Client: Which surface of the bacterial RNA polymerase sigma factor SigS does this 79-residue minibinder cover?

The target is: MVSSYSYDRARYGDREAREALVARLRPRMSKMAAHYARCTNENADDLLQEAWVGLLDALTNIDVSIGDPDQYLLKHARWRLLDAVKRWRRRRCELLEDEQVAALPSSMDWNDVQTDLSIRAFTGALKPTQQAVLKSLLRGMTWREAGDELGCSSANVAYHVKQIQRQYQEWSTAG

The starting binder is: PSEEEKERAATEVVRRFRELAAISPEAGERYLEEAIEKLAKMNLTEEERRAVELARPYIKVGMPEKALQIVILFIYFMA

Here is the predicted structure of the unmutated complex.
């Protein structure tokens, strides 16, 4: 078991402590990046870079007295990795959307616009936890992967999926 | 369809789209068009049909990831 002193040394920039931490966690970080590269179709090295940034950032705020420090670091690495995918997709989409939205007004009819607005209103009305679940599923994550991202079980994800389905049914009948 | 079947269908659509899009953007877009057509042939309400068909304009404007999101949303929650 790695002592709390080694995390504190790494936190404050001790090179030997940081190198030891990185070496110990590298296999799990590499596996994480490869897994999500398959899920997101993003470059594995880019994902790994983001994951390391997230891990080192989380290290500055770590509390070794609570829980498992390695799990804490890996959780934040995963969150940073997936948040980077979201930012890259949004930026990529926004760039194309700006150019193509100007070309689009004649191609979408009134019904398409109304349907798009209805879907946005529905998803925006979901509770924050359920919006997070939905976002993970829309990236193609399994319930287990979404649960890992959110810090909950796959059974808890399934519960939220059912709640989202119920809310959609209520939303669609109200409209 | 059971919740597990919806998960399998949704993750399979994402996986296959990304495999094909890695070959070429056009291959990925063709796959999405085929998936949308298959879903649109189901016995759908008018609202459901309009929802799944919304993905097509997004493909045409070069936003296949948005179209994919609409398809996944449909599989999980609208069908």
């Amino acid at each position: 078991m790695v002592s709390s002193y080694s995390y504190d040394r790494a936190r404050y920039g001790d090179r030997e402590a940081r190198e030891a931490l990185v070496a110990r966690l590298r296999p799990r970080m590499s596996k994480m990046a490869a897994h999500y590269a398959r899920c997101t179709n993003e470059n594995a090295d880019d994902l790994l870079q983001e994951a390391w940034v997230g891990l080192l950032d989380a290290l500055t705020n770590i509390d070794v007295s609570i829980g498992d420090p390695d799990q804490y670091l890996l959780k934040h690495a995963r969150w940073r990795l997936l948040d980077a995918v979201k930012r890259w997709r949004r930026r990529r989409c926004e760039l194309l959307e700006d150019e193509q939205v100007a070309a689009l007004p004649s191609s979408m009819d009134w019904n398409d616009v109304q349907t798009d607005l209805s879907i946005r209103a529905f998803t925006g009305a979901l509770k924050p936890t359920q919006q997070a679940v939905l976002k993970s599923l829309l990236r193609g994550m399994t319930w287990r992967e979404a649960g890992d991202e959110l810090g909950c079980s796959s059974a808890n994800v399934a519960y939220h999926v059912k709640q989202i389905q119920r809310q959609y049914q209520e939303w669609s009948t109200a409209g | 369809p059971s919740e597990e079947e919806k998960e399998r269908a949704a993750t399979e659509v994402v996986r296959r789209f990304r495999e094909l899009a890695a070959i070429s953007p056009e291959a990925g877009e063709r796959y999405l068009e085929e998936a949308i057509e298959k879903l649109a042939k189901m016995n759908l309400t008018e609202e459901e049909r309009r929802a799944v068909e919304l993905a097509r304009p997004y493909i045409k404007v070069g936003m296949p990831e948005k179209a994919l999101q609409i398809v996944i949303l449909f599989i999980y929650f609208m069908a």

Consultant: It covers a mostly helical surface in the C-terminal half, where hydrophobic side chains lie beside an acidic stretch and a loop with accessible backbone groups. The binder meets it with helices 1, 3 and 4. All structures and outcomes here are predictions, untested by experiment. Each mutant changes the binder and is compared with the template, the best design so far.

Client: What does Gly62Tyr/Met63Lys do?

Consultant: It is computed to be strongly unfavorable. Neither loop residue keeps contact with the target in the template, and the mutant cannot be placed reliably, so contacts offer no explanation. Glycine may permit a turn that tyrosine resists, but the two changes cannot be separated.

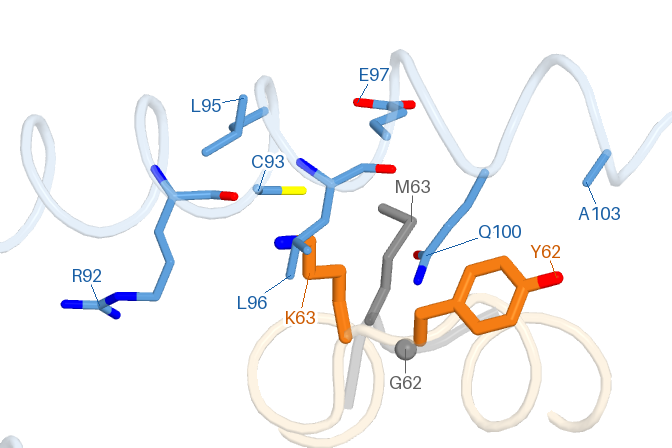
Gly62Tyr/Met63Lys on the template's pose near target Arg92, Leu96 and Gln100, with old side chains gray, new ones orange and target residues blue. Each close-up shows one of several predicted models, with close polar atoms joined by dashes; the description keeps to bonds found in a majority of the models.

Client: And Ala51Tyr, in helix 3?

Consultant: That change is computed to be unfavorable. Alanine only grazes target Thr115, whereas tyrosine rests against both Thr115 and Ile119. More contact need not mean a better fit, and the ring may be too bulky for the helices to settle together.

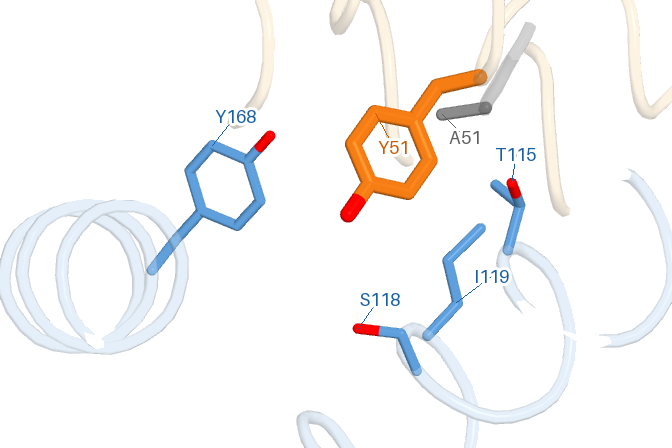
Ala51Tyr beside target Thr115, Ser118, Ile119 and Tyr168.

Client: How does Leu54Tyr/Val61Met fare?

Consultant: The pair is computed to be very unfavorable. In helix 3, Leu54 nestles among target Met108, Asp112, Thr115 and Asp116, while Val61 has no lasting partner. No dependable binding arrangement emerges for the mutant. Crowding at the leucine's site is plausible, though this pair alone cannot establish it.

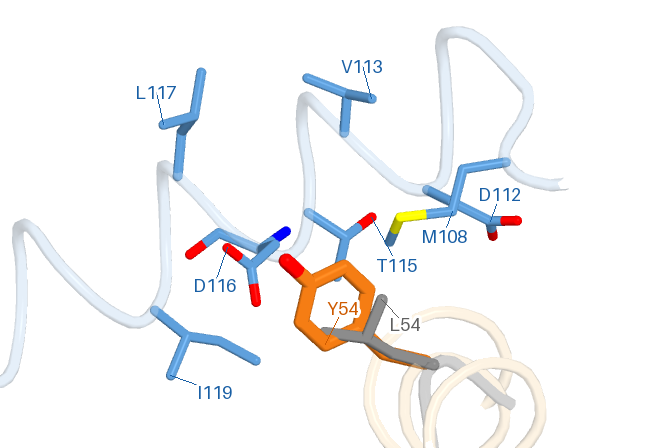
Leu54Tyr overlaid on the template's pose, among target Met108, Asp112, Thr115 and Asp116.

Client: What about Arg18Ser/Phe77Met?

Consultant: This mutant is computed to be highly unfavorable, and its placement is uncertain. Arg18 in helix 1 hydrogen-bonds to the backbone of target Arg139, and Phe77 in helix 4 lies against target Leu134, Val161, Ile164 and Gln165. Serine lacks the reach and methionine the flat ring; either loss could matter.

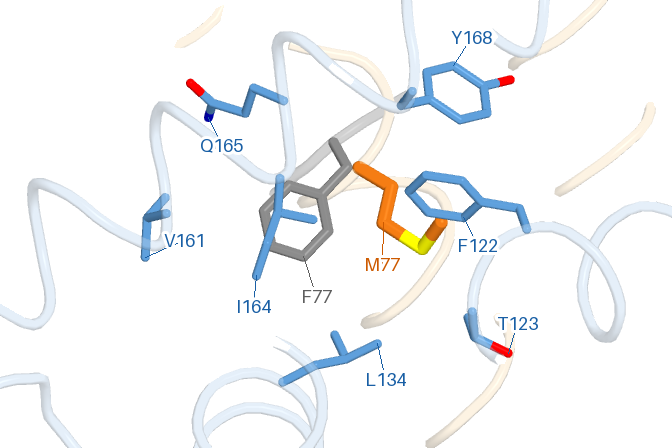
Phe77Met on the template's pose, with target Leu134, Val161, Ile164 and Gln165.

Client: What happens with Glu3Asp?

Consultant: It is computed to be neutral, so the template stays. The shorter side chain, near the start of helix 1, still touches target Trp143 but gives up the hydrogen bond to target Gln165. That bond appears to contribute little.

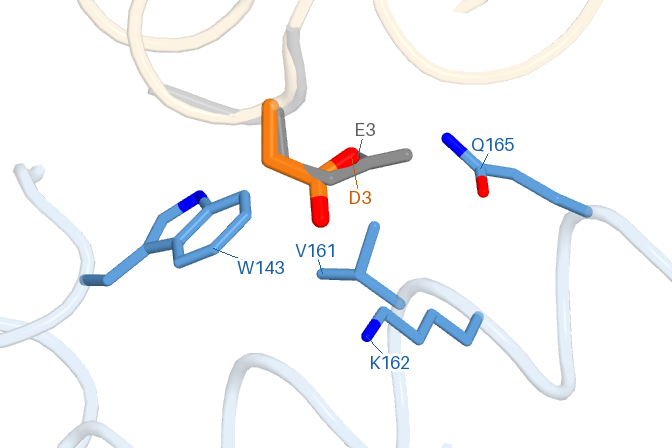
Glu3Asp near target Trp143, Val161 and Gln165.

Client: And Tyr58Arg?

Consultant: The effect is computed to be strongly unfavorable. From helix 3, Tyr58 leans on target Asp116 and hydrogen-bonds to it and to Arg120. The mutant has no trustworthy pose. Although arginine might pair with the aspartate, it removes the ring and may be repelled by target Arg120.

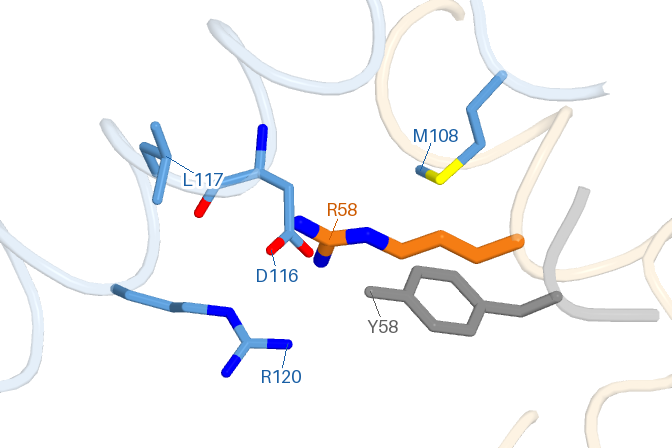
Tyr58Arg superimposed on the template's pose, beside target Asp116 and Arg120.

Client: How does Arg18Lys compare?

Consultant: Despite keeping the charge, it is computed to be very unfavorable. Arginine donates a hydrogen bond to the backbone of target Arg139, and with lysine the binder cannot be positioned with confidence. This suggests that the site needs arginine's reach or its flat guanidinium group.

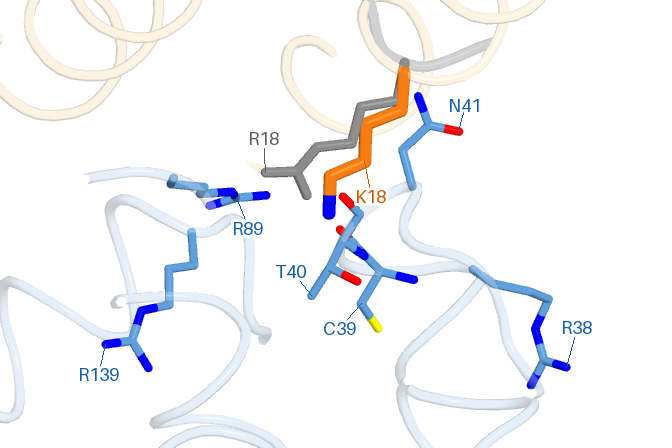
Arg18Lys on the template's pose, with target Arg38, Arg89 and Arg139.

Client: What comes of Glu7Arg/Leu73Met?

Consultant: Together they are computed to be highly unfavorable, leaving no reliable complex. Glu7 in helix 1 touches target Thr142 and Trp143 and hydrogen-bonds to the latter's backbone; Leu73 in helix 4 meets target Leu134. Arginine cannot accept a bond from a backbone NH, a possible cause, though methionine may contribute.

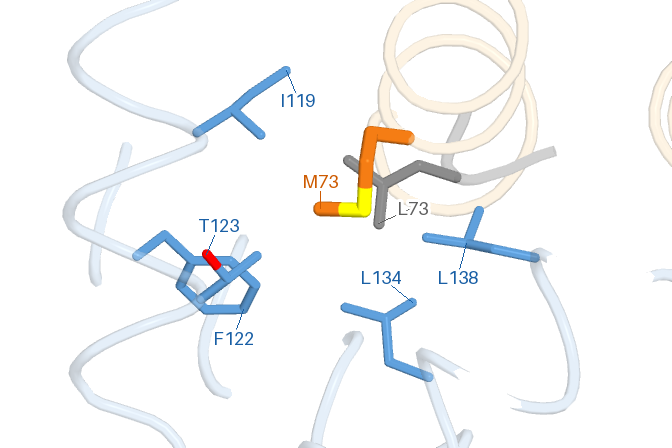
Leu73Met among target Phe122, Leu134 and Leu138.

Client: And Glu7Trp/Lys66Trp?

Consultant: This too is computed to be strongly unfavorable, with the binding geometry unresolved. Lys66 in helix 4 sits near target Arg120, so replacing it could ease repulsion. Any such relief seems outweighed, perhaps by losing Glu7's bond to the target backbone or by adding two large rings.

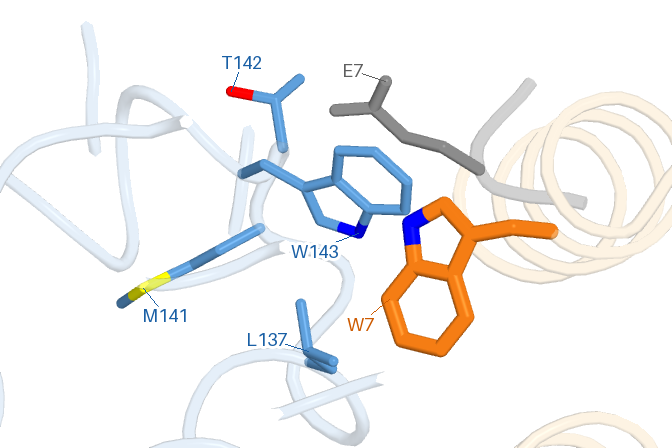
Glu7Trp laid onto the template's pose, near target Met141, Thr142 and Trp143.

Client: What is the result for Leu73Tyr/Tyr76Arg?

Consultant: It is computed to be very unfavorable. Leu73 contacts target Leu134, while Tyr76 lies against target Leu137 and Trp143, hydrogen-bonding to Trp143 and the Gln165 backbone. The mutant yields no credible pose. Extra bulk and a new charge on helix 4 probably suit this hydrophobic patch poorly.

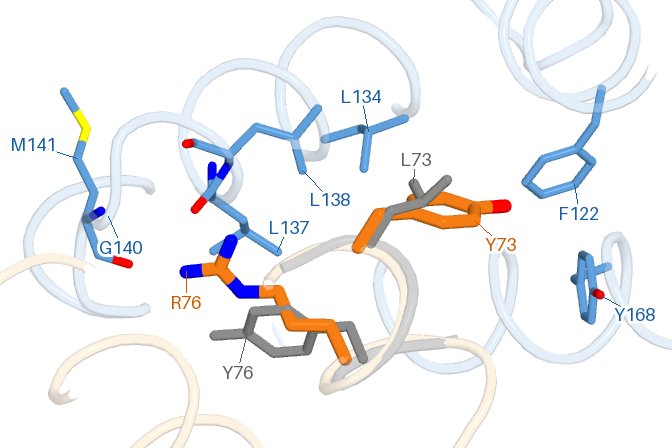
Leu73Tyr/Tyr76Arg on the template's pose, facing target Leu134, Leu137 and Leu138.

Client: How about Glu47Lys/Val61Thr?

Consultant: This pair is computed to be favorable, and both changes enter the template. Neither helix 3 position has a steady partner beforehand. Now Lys47 reaches target Trp171, Ser172 and Ala174, and Thr61 touches target Pro105. Binder Thr45 also gains a hydrogen bond to the backbone of target Ser172, and binder Glu48 gains one to target Tyr168.

In exchange, binder Glu3 and Tyr76 lose their bonds to target Gln165, and Tyr58 loses its bond to target Arg120. The broader interface seems worth that price, but neither change can claim the credit alone.

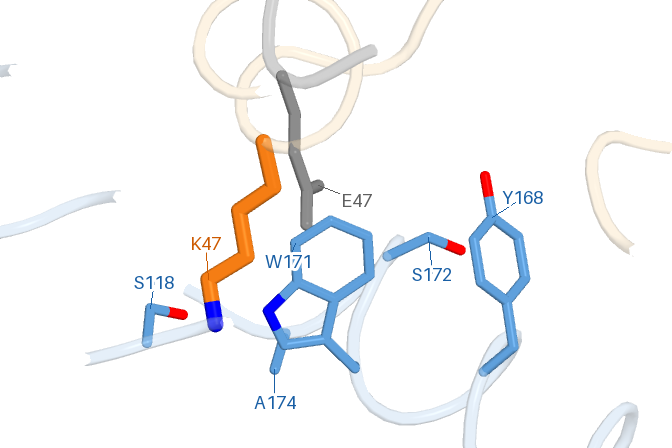
Glu47Lys beside target Tyr168, Trp171, Ser172 and Ala174.

Client: What does Glu3Met/Val14Ala do to that template?

Consultant: The combination is computed to be favorable and is carried forward. Met3 keeps the contact with target Trp143 and adds Val161, while Ala14 only brushes target Arg139 and Gly140, which valine packs against. Binder Ala51, Tyr58 and Leu73 lose touch with target Trp171, Pro105 and Phe122, respectively. Methionine plausibly suits its nonpolar neighbors better than glutamate, though its effect is not isolated.

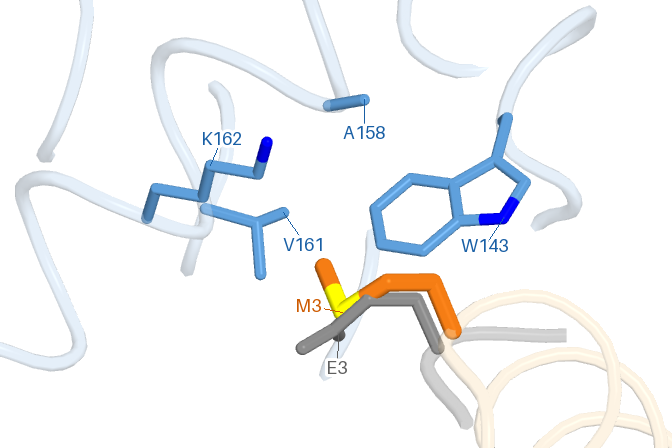
Glu3Met near target Trp143, Ala158 and Val161.

Client: And Pro57Ser?

Consultant: Serine is computed to be favorable here, and it joins the template. Proline's packing against target Met108 gives way to a hydrogen bond with target Asp112, and the binder shifts. A small hydroxyl suits this acidic stretch, and removing proline may also relax helix 3.

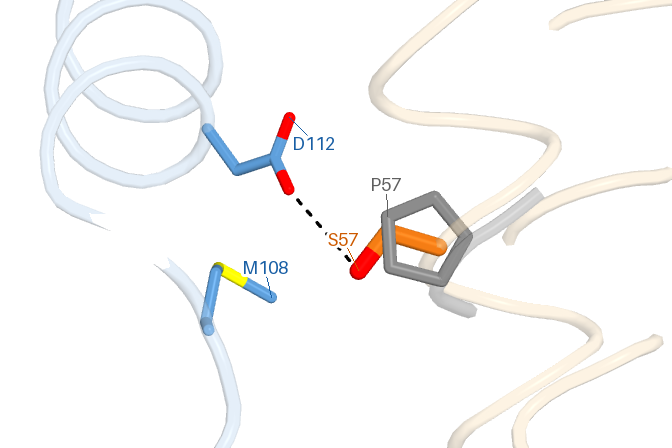
Pro57Ser near target Met108 and Asp112, with the old binder laid onto the new pose.

Client: Where does Lys47Ser/Gln69Glu stand?

Consultant: It is computed to make no real difference and is not kept. Like lysine in the current template, Ser47 touches target Trp171 and Ser172 and hydrogen-bonds to the Trp171 backbone. Glu69 preserves glutamine's contact with target Leu138. Binder Ala51 and Leu73 regain target Trp171 and Phe122, without net benefit. A positive charge at position 47 seems dispensable.

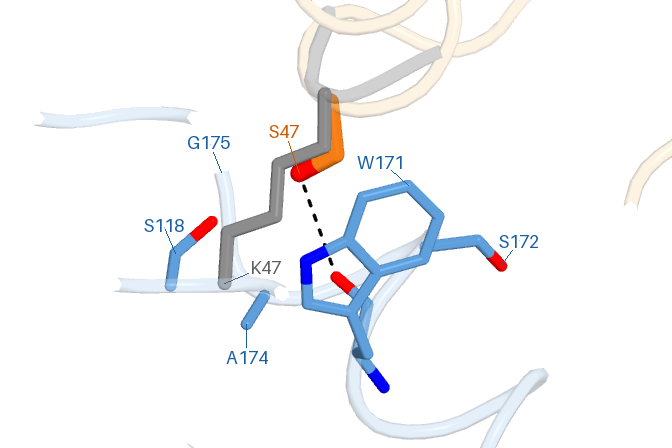
Lys47Ser alongside target Trp171, Ser172 and Ala174.

Client: What about Leu54Tyr by itself?

Consultant: Alone, it is computed to be strongly unfavorable. Leucine's contacts with target Met108, Asp112, Thr115 and Asp116 are exchanged for packing against Ser118. The binder moves, and its Arg50 and Tyr58 part from target Thr115 and Met108. The ring apparently cannot fit the leucine's space, which could also explain Leu54Tyr/Val61Met.

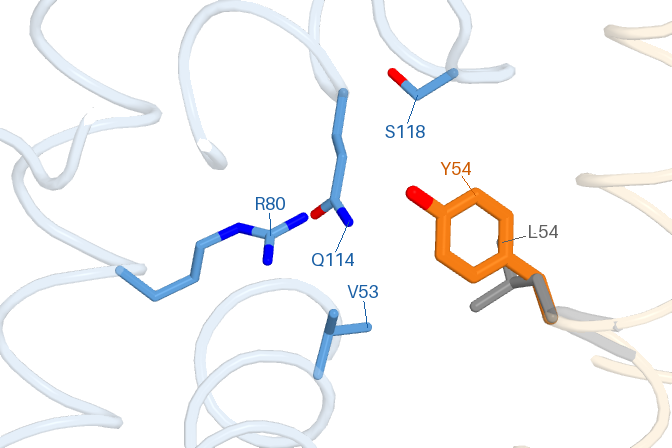
Leu54Tyr near target Gln114 and Ser118, with the old binder overlaid on the new pose.

Client: How does Lys47Ile/Phe77Leu turn out?

Consultant: The mutant is computed to be about equal to the template, which stays. Ile47 touches target Tyr168 and Trp171 but lacks lysine's backbone bond. Leu77 keeps target Ile164 and Tyr168 and adds Phe122, while losing Leu134, Val161 and Gln165. As the pose adjusts, binder Ser57, Leu73 and Phe74 gain packing against target Asp112, Leu134 and Ile119, and binder Thr45 and Glu48 leave target Ser172. Gains and losses may cancel.

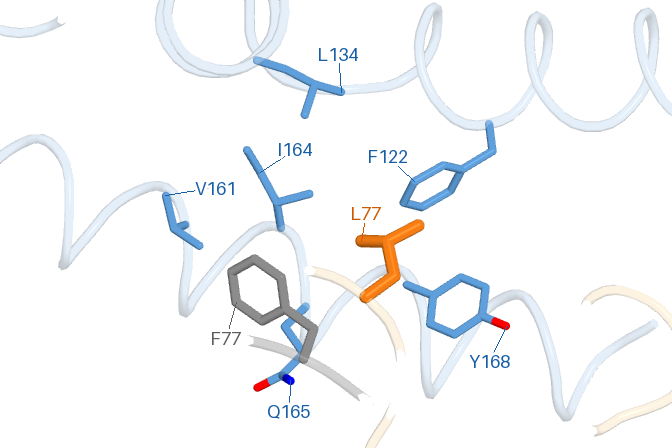
Phe77Leu among target Phe122, Leu134, Ile164 and Tyr168.

Client: And Glu29Asp/Ser57Thr?

Consultant: These changes are computed to be neutral, and neither is adopted. Position 29 in helix 2 has no steady target contact either way. Thr57 retains the hydrogen bond to target Asp112 and adds packing there, consistent with the hydroxyl being the useful feature.

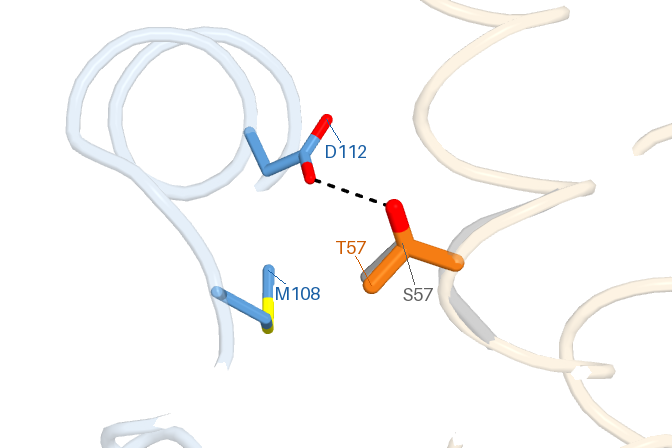
Ser57Thr beside target Met108 and Asp112, with the old binder placed on the new pose.

Client: What does Ile72Leu do?

Consultant: The swap is computed to be neutral, leaving the template unchanged. Either side chain reaches target Leu138 from helix 4, although the pose shifts and binder Tyr76 loses its hydrogen bond to target Trp143. Similar hydrophobic bulk appears sufficient.

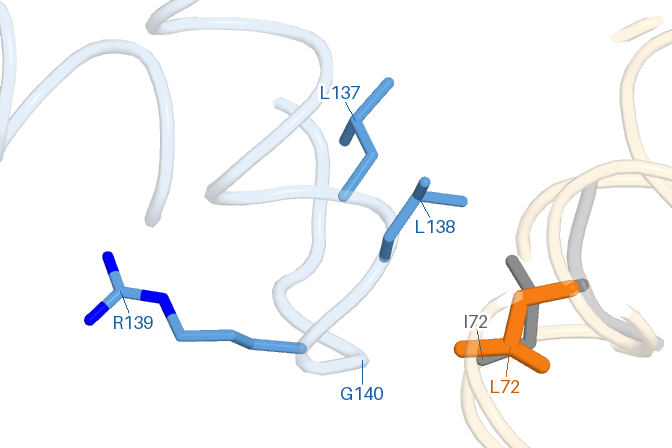
Ile72Leu next to target Leu137, Leu138 and Arg139.

Client: Which design is best overall?

Consultant: The one carrying Glu3Met/Val14Ala/Glu47Lys/Pro57Ser/Val61Thr. It is computed to be far more favorable than the start, with a confidently predicted interface.

Its sequence is: PSMEEKERAATEVARRFRELAAISPEAGERYLEEAIEKLAKMNLTEKERRAVELARSYIKTGMPEKALQIVILFIYFMA

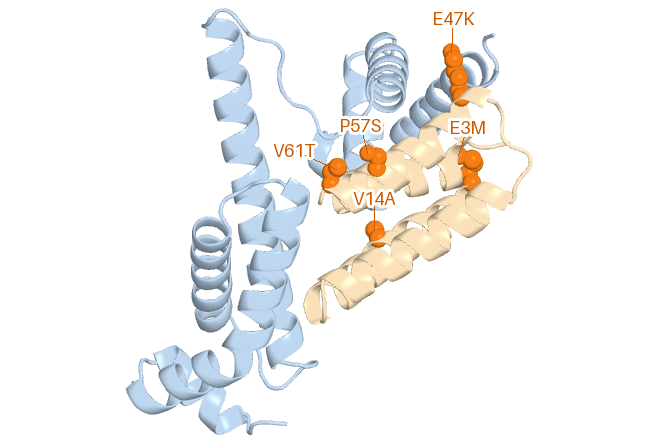
The whole final complex, with the target pale blue, the binder pale orange and side chains that differ from the start as orange spheres.

Client: So what does this target want from a binder?

Consultant: The predictions favor hydrophobic packing flanked by well-placed hydrogen bonds. On helix 4, Ile72, Leu73, Tyr76 and Phe77 cover the target patch around Leu134, Leu138, Trp143 and Tyr168. Leucine is tolerated at 72 and, alongside Lys47Ile, at 77.

On helix 3, they favor a small residue at 51, leucine at 54, a small hydroxyl at 57 for target Asp112, and tyrosine at 58 for target Asp116. Position 47 reaches target Trp171 as lysine, serine or isoleucine. On helix 1, they favor Arg18 for bonding to the target backbone and, on the weaker evidence of paired changes, Glu7 in a similar role and nonpolar Met3 beside target Trp143.

The clearest changes to avoid are tyrosine at 51 or 54, arginine at 58 and lysine at 18. Paired changes also suggest caution about replacing Glu7, putting a charge at 76 or disturbing the binder's loop at Gly62 and Met63.